# Reading a nanobody interface with a cystatin, one substitution at a time

The target was a cystatin domain-containing protein from a deuterostome. The binder, a nanobody, was modelled against a site made up of the end of a helix, the loop after it, and neighbouring strands and loops.

Target sequence: MATKQKTGGMNEPQKADDEVQGYVDQVKSSVEEAIGRKVEKFEAKLYASQLVNGINYFVKVDTGDGKFVHVRLHKTFQGEVTFNSCQDGKTETEELKYF

Starting nanobody: QVQLVESGGALVQPGGSLRLSCAASGFTFSDYDMFWYRQAPGKEREWVAAIYAIDGSTTYEDSVKGRFTISRDDARNTVYLQMNSLKPEDTAVYYCAARYSSEIYYPGNNNRYRHWGQGTQVTVSS

Modelled complex:
Amino acid sequence: MATKQKTGGMNEPQKADDEVQGYVDQVKSSVEEAIGRKVEKFEAKLYASQLVNGINYFVKVDTGDGKFVHVRLHKTFQGEVTFNSCQDGKTETEELKYF
Amino acid sequence: QVQLVESGGALVQPGGSLRLSCAASGFTFSDYDMFWYRQAPGKEREWVAAIYAIDGSTTYEDSVKGRFTISRDDARNTVYLQMNSLKPEDTAVYYCAARYSSEIYYPGNNNRYRHWGQGTQVTVSS
Repeated sequence: MATKQKTGGMNEPQKADDEVQGYVDQVKSSVEEAIGRKVEKFEAKLYASQLVNGINYFVKVDTGDGKFVHVRLHKTFQGEVTFNSCQDGKTETEELKYF
Repeated sequence: QVQLVESGGALVQPGGSLRLSCAASGFTFSDYDMFWYRQAPGKEREWVAAIYAIDGSTTYEDSVKGRFTISRDDARNTVYLQMNSLKPEDTAVYYCAARYSSEIYYPGNNNRYRHWGQGTQVTVSS
């Protein structure tokens, strides 16, 4: 009996680049609404990806004051980016984990 | 049933200090992140400071960093904002807010549970 293949696991985190920064910039206002605060600094530092129907990105974003937000977003294979969820109040060394 | 009551707003001179208090009731205080926001005349309400329930850590909007300190007293169900080196630009109604502390914040109804106080007026004028 065939079963549907589950989505792949989250890749090892790696340094964010301009492409990933562009993705989080597209969802910055959604992140600000979710965490209830405006942020002046919004710099992607690390990310991990997961192959799904499209790609999930888990991004560690520096928001200043030694505080980070971990952002989950989805990019379709056609390139459309949508906000999924985030974690607020993270530290620089806190592990970027699936959520 | 949830209440947040701010107090301590006053008229002060530039360079002065104030301490705002926000008394909370109707929820388990230690499960909530606490916030101060402010709204100047003709402007949108803006975030000022946060103190997180999980570890007591704090973060501040850039223009108040080094001048304002948020703190909490769980025994008294109270959050404070110590405001030093006040400037005319700090003139606003200051609001206390509470957010149920969550590991994950989603869009929509399960992302944020937020309560607001009625506000206290701070005026910084010569």

Residues are numbered sequentially along each chain, without an antibody numbering scheme. None of these nanobodies was made or assayed, so every structure and binding effect here is a computed prediction.

In the starting model, the nanobody's framework residues Y37 and W47 lay against target G36 and R37, respectively. Its CDR2 loop faced a charged patch formed by target R37, D65, K67 and D88, while CDR3 ran along the target strand from F83 to Q87. A script chose the substitutions, and each was made on the best design so far, called the incumbent.

## 1. Y105->R

Y105->R, in CDR3, was predicted to weaken binding greatly. The tyrosine had rested against target D88 while its backbone hydrogen-bonded to that of target C86. Arginine might seem a natural partner for an aspartate, but the variant could not be placed reliably on the target, so its contacts are unknown. The starting design remained the incumbent.

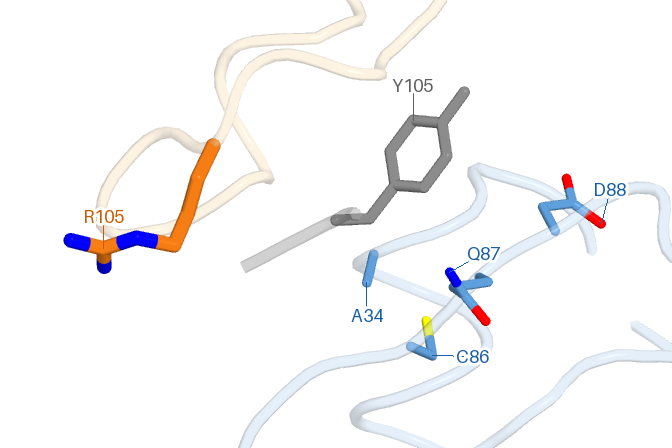
Y105->R laid onto the earlier design's pose, with the old side chain gray, the new one orange, and target A34, C86, Q87 and D88 blue. Each close-up shows one of several predicted models, with close polar atoms joined by dashes; the description keeps to bonds found in a majority of the models.

## 2. Y52->R

Y52->R, in CDR2, gave a poorer predicted binder and was dropped. The tyrosine had hydrogen-bonded to target R37 and D88 and lain against K67, D88 and G89. Arginine kept only the G89 contact, and nearby binder residues lost hydrogen bonds to target D65, although some new contacts formed elsewhere. A tyrosine hydroxyl can both donate and accept hydrogen bonds, which probably suits a spot between opposite charges better than another positive group does.

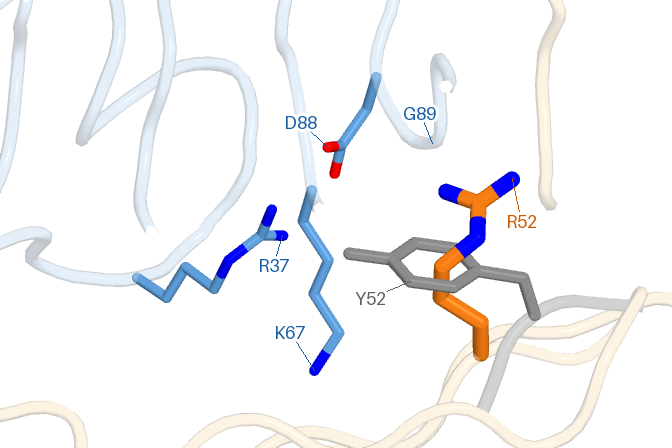
Y52->R beside target R37, K67, D88 and G89.

## 3. T59->Y

With T59->Y, also in CDR2, predicted affinity was essentially unchanged. The threonine had touched and hydrogen-bonded to target D65, whereas the tyrosine leaned on target R37 and K67. An aromatic ring can lie along the stems of such long side chains, and this may have offset the lost bond. The incumbent kept its threonine.

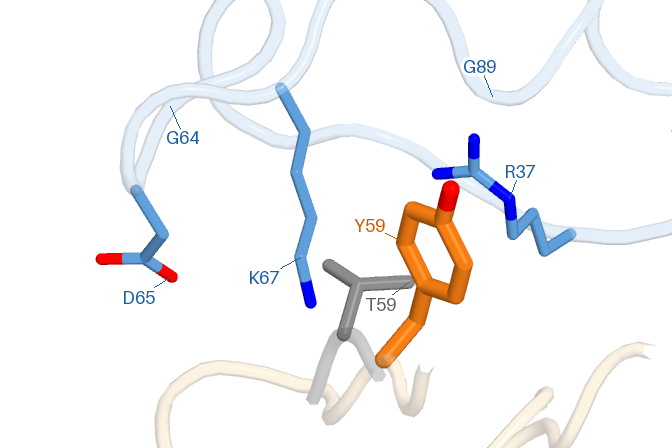
T59->Y among target R37, D65 and K67.

## 4. E103->Y

The CDR3 substitution E103->Y was predicted to bind worse and was not kept. Both side chains only grazed target C86 and Q87, so the local contacts offer little explanation. Farther away, binder T59 and Y60 lost their hydrogen bonds to target D65 and binder Y105 gained contact with target I35, suggesting a shift in how the nanobody sat.

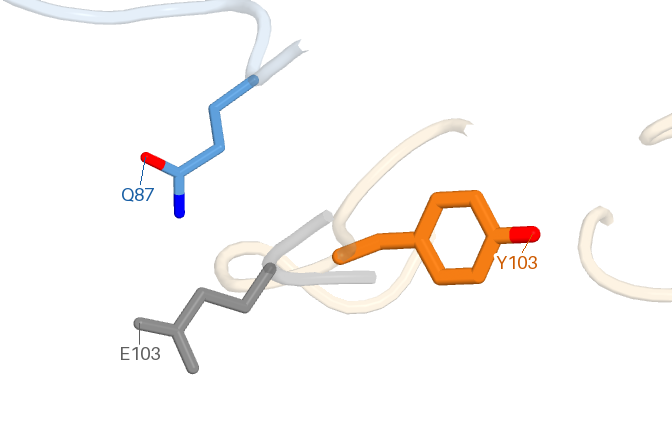
E103->Y next to target Q87.

## 5. N109->S

N109->S, farther along CDR3, was predicted to strengthen binding. The asparagine had made no consistent contact with the target, and the serine merely brushed target A34 on the helix. So faint a contact does not explain the gain, though a smaller side chain may have let the loop settle more easily. This design became the incumbent.

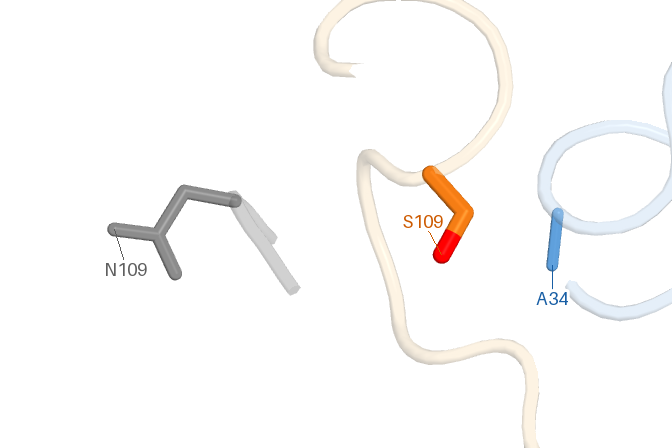
N109->S near target A34, with the old binder laid onto the new pose.

## 6. Y52->S

Predicted affinity fell sharply with Y52->S, and the incumbent stood. Serine retains a hydroxyl but holds it close to the backbone, apparently too far from target R37 and D88 to replace the tyrosine's hydrogen bonds. It made no lasting target contact at all. The neighbouring hydrogen bonds from binder S57 to target K67, and from binder T59 and Y60 to target D65, also disappeared.

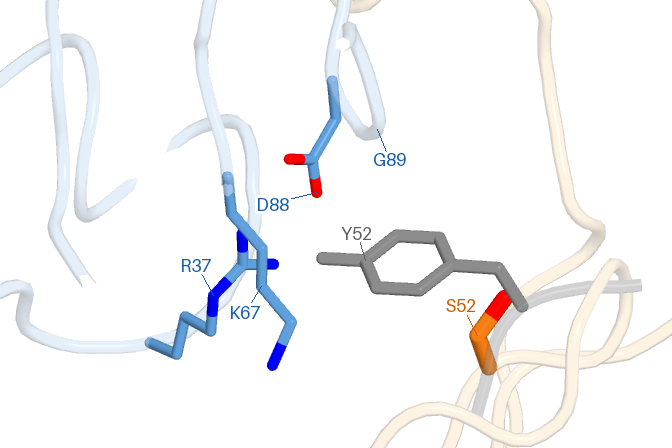
Y52->S with target R37, K67, D88 and G89.

## 7. N110->G

N110->G, in CDR3, produced a better predicted binder. The asparagine had rested on target G36. The glycine instead used its backbone to hydrogen-bond with target E33, including that residue's main chain, and binder Y105 and S109 both settled against target A34.

Glycine has no side chain and can adopt backbone angles that strain other residues, which plausibly let the loop fit closely against the helix. The substitution joined S109 in the new incumbent.

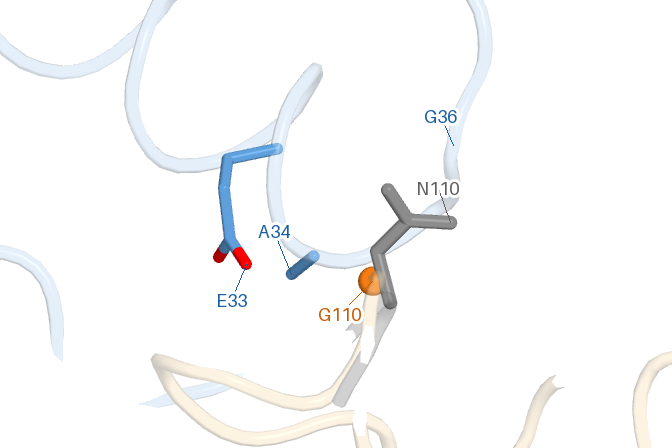
N110->G beside target E33, A34 and G36.

## 8. T59->R

The design with T59->R was far inferior by the score and was discarded. In this incumbent, the threonine nestled among target R37, D65 and K67 and hydrogen-bonded to D65. Arginine reached out to bond with target T63, but brought its positive charge close to target R37. Target K67 also lost its contacts with binder Y52, D55 and S57. Repulsion and crowding probably outweighed the new bonds.

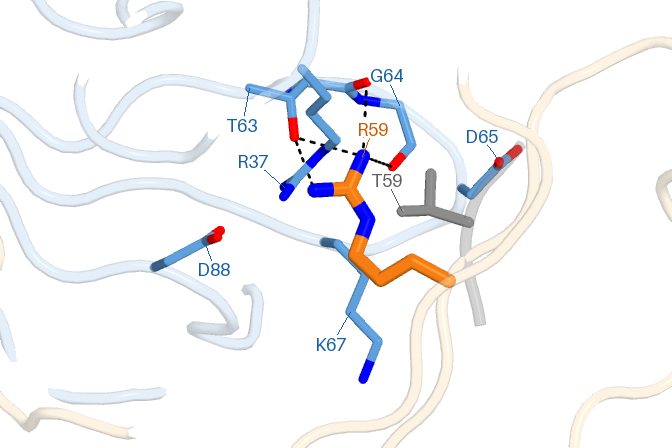
T59->R among target R37, T63, D65 and K67.

## 9. Y52->W

Y52->W decreased predicted affinity, so the tyrosine stayed. Tryptophan covered target R37, K67, D88 and G89 but did not reproduce the hydrogen bonds to R37 and D88. Binder T59 also lost its hold on target R37 and D65. The penalty was milder than with serine, suggesting that a large ring does part of the job at this position.

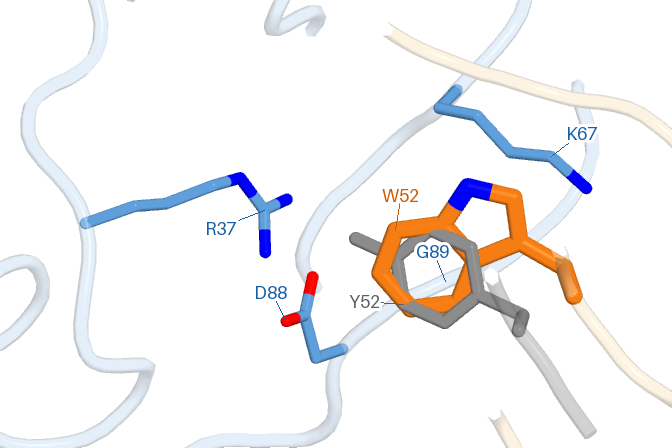
Y52->W with target R37, K67, D88 and G89.

## 10. Y105->K

Y105->K made a much poorer predicted binder and was set aside. The tyrosine had contacted target A34 and D88 while pairing its backbone with target C86. Lysine lost all of this and only skimmed target N84 and S85. Lysine has the same backbone groups, so the ring probably helped hold the main chain in place, a reading that also fits the arginine result.

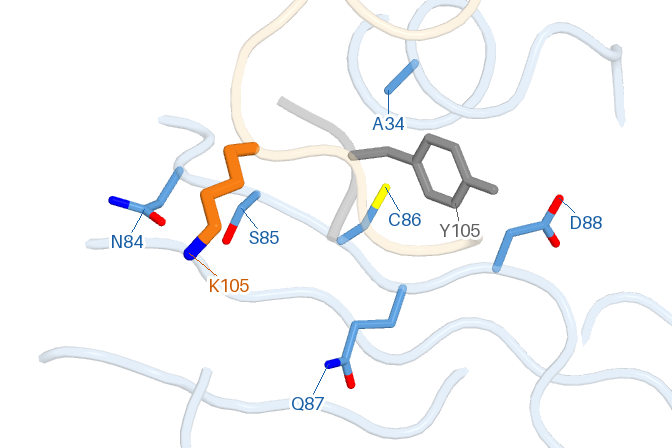
Y105->K beside target A34 and the stretch from N84 to D88.

## 11. N111->D

Predicted affinity increased with N111->D, in CDR3. Asparagine and aspartate are nearly the same shape, and each made only glancing contact with target E33. The contacts do not account for the gain, and adding a negative charge near a glutamate would not normally be expected to help. D111 was carried forward with S109 and G110.

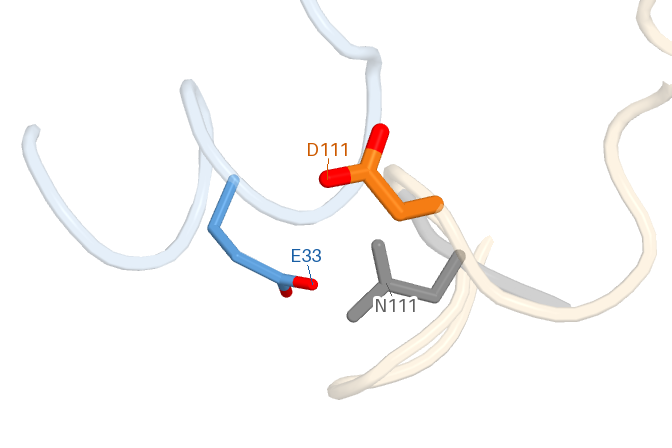
N111->D near target E33.

## 12. Y52->D

Y52->D was predicted to weaken binding severely, leaving the incumbent in place. The tyrosine's contacts with target R37, K67, D88 and G89 vanished, and the aspartate formed no stable replacements. Binder T59 also lost its hydrogen bond to target D65. Aspartate could in principle pair with the patch's positive residues, but it is probably too short and may be repelled by target D88.

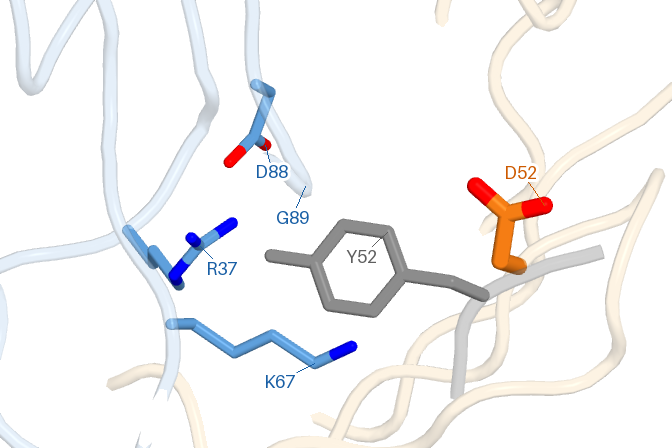
Y52->D with target R37, K67, D88 and G89.

## 13. R114->L

R114->L, near the end of CDR3, was inferior by the score and was not retained. The arginine had hydrogen-bonded to the backbone of target I35, at the end of the helix, while leucine made no persistent contact. Backbone carbonyls left exposed where a helix ends are good partners for a positively charged donor, and leucine has nothing to offer them. Binder S109 and G110 also lost some of their grip on the helix.

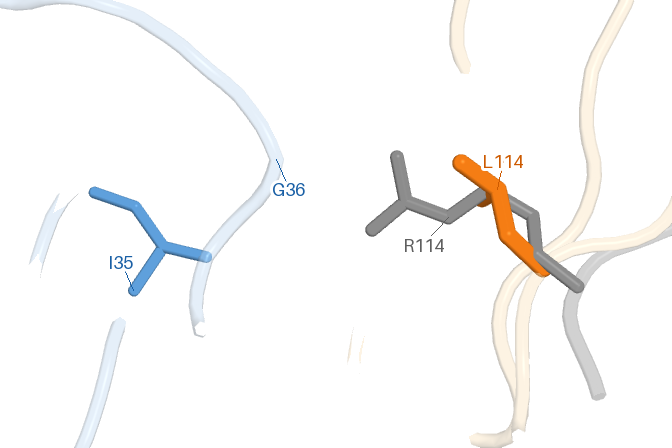
R114->L near target I35 and G36.

## 14. F35->R

The nanobody with F35->R, in CDR1, was predicted to bind far worse. The phenylalanine had only lightly touched target I35 and G36. Arginine hydrogen-bonded to the backbone of both and formed a salt bridge with target D88, while binder R114 lost its bond to target I35.

Binder R99 already engaged target I35 and D88, so the added arginine may have crowded positive charge around partners that were already taken. Losing the ring may also have disturbed the nanobody's own packing. The incumbent kept F35.

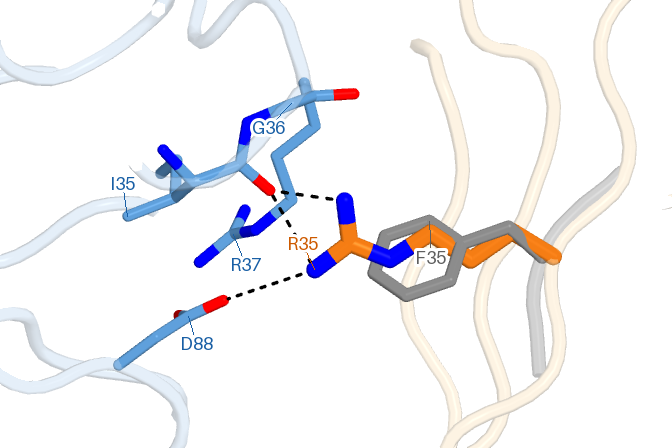
F35->R with target I35, G36, R37 and D88.

## 15. R114->G

R114->G greatly decreased predicted affinity and was dropped. Like leucine, glycine gave up the hydrogen bond to target I35, and contacts from binder T59, D62 and E103 were lost as well. The missing I35 bond cannot explain why glycine fared worse than leucine. One possibility is that a substantial side chain here also steadies the base of CDR3.

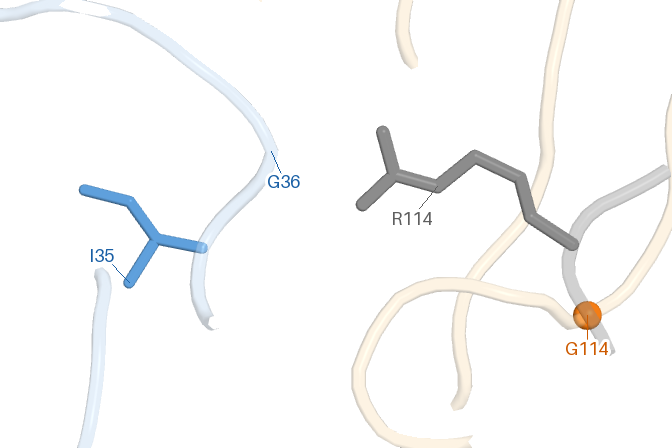
R114->G near target I35 and G36.

## 16. I104->V

I104->V, in CDR3, was predicted to bind about as well as the incumbent. Both side chains sat against target F99, so valine, one carbon smaller, seemed sufficient for this hydrophobic contact. Binder G110 lost a hydrogen bond to target E33 without an evident penalty. With no clear gain, isoleucine stayed.

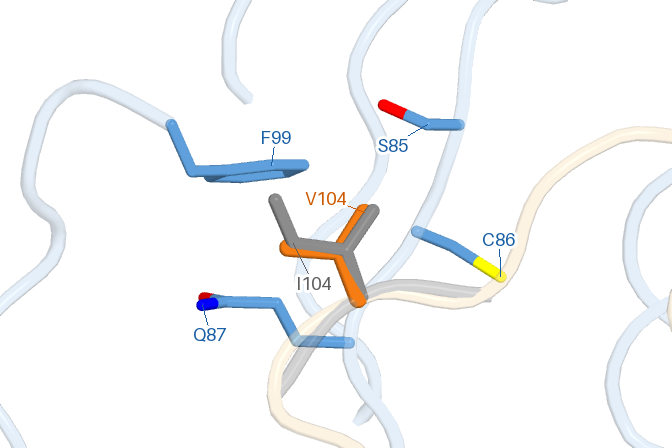
I104->V beside target S85, C86, Q87 and F99.

## 17. T59->H

T59->H yielded a far poorer predicted binder and was not adopted. Histidine kept the threonine's contact with target K67 but lost those with R37 and D65, including the hydrogen bond. Tyrosine had lost that bond without a net cost, though in an earlier incumbent. The difference may be that tyrosine lay against target R37, whereas histidine missed it and arginine met it with a like charge.

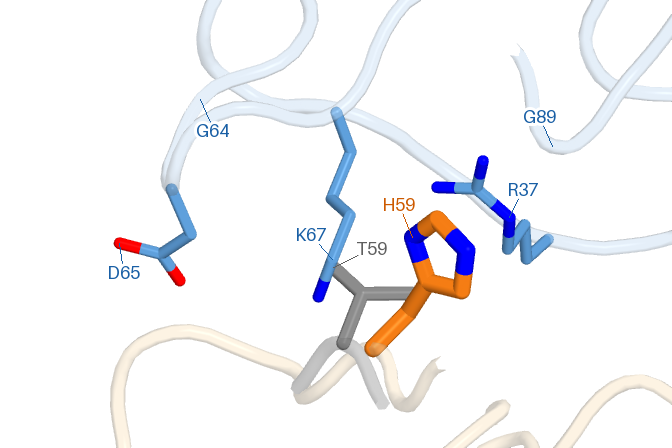
T59->H among target R37, D65 and K67.

## 18. Y52->L

Y52->L was predicted to weaken binding substantially, a large loss that left the incumbent unchanged. Leucine scarcely reached target D88 and G89, and its side chain could not form the tyrosine's hydrogen bonds. Binder T59 again came away from target R37 and D65. A medium-sized hydrophobic side chain seemed to lack both the reach and the polarity this patch favored.

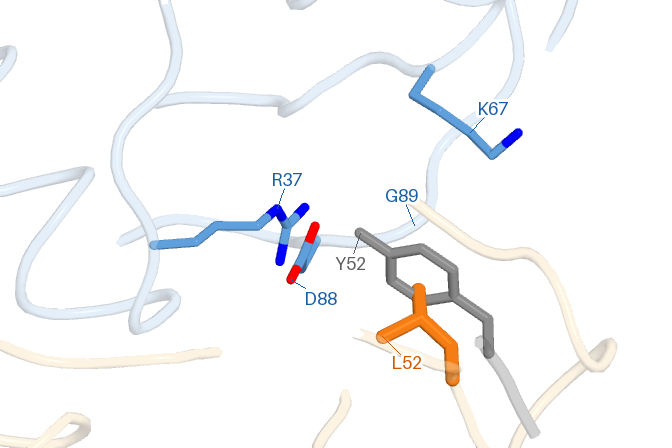
Y52->L with target R37, K67, D88 and G89.

## The best design and what this target favors

The best design carried N109->S + N110->G + N111->D. It was a far better predicted binder than the start, and its interface was modelled with confidence.

Final nanobody: QVQLVESGGALVQPGGSLRLSCAASGFTFSDYDMFWYRQAPGKEREWVAAIYAIDGSTTYEDSVKGRFTISRDDARNTVYLQMNSLKPEDTAVYYCAARYSSEIYYPGSGDRYRHWGQGTQVTVSS

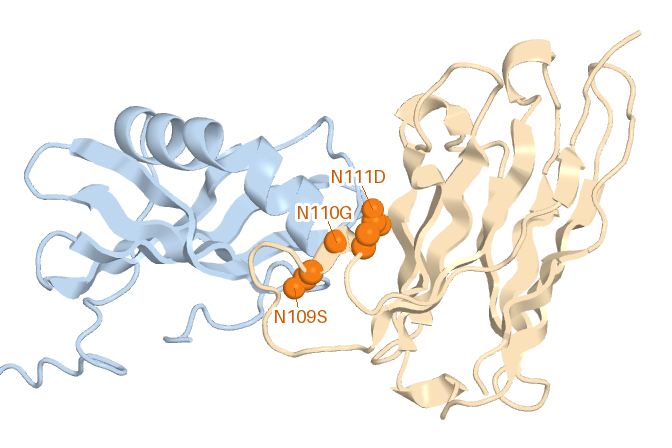
The final complex, with the target pale blue, the binder pale orange, and the side chains changed by N109->S + N110->G + N111->D shown as orange spheres.

The predictions favored tyrosines at binder positions 52 and 105. Y52 bridged target R37 and D88, and every replacement lowered predicted affinity, with the shorter serine, aspartate and leucine costing most. Y105 lay against target A34 and D88 with its backbone paired to C86, and neither lysine nor arginine could stand in for it.

At the target helix, the models preferred small residues at binder positions 109 and 110, with glycine's backbone bonding to target E33. They also preferred aspartate at 111, for unclear reasons, and arginine at 114 to reach the backbone of target I35. Elsewhere on the binder, position 59 suited threonine, with tyrosine tolerated in the starting design, and position 104 accepted isoleucine or valine against target F99.

The predictions argued against histidine at binder position 59, tyrosine at 103, and new positive charges at 35, 52, 59 or 105. Even where an added arginine made fresh hydrogen bonds, the models favored the uncharged side chain that left the surrounding network intact.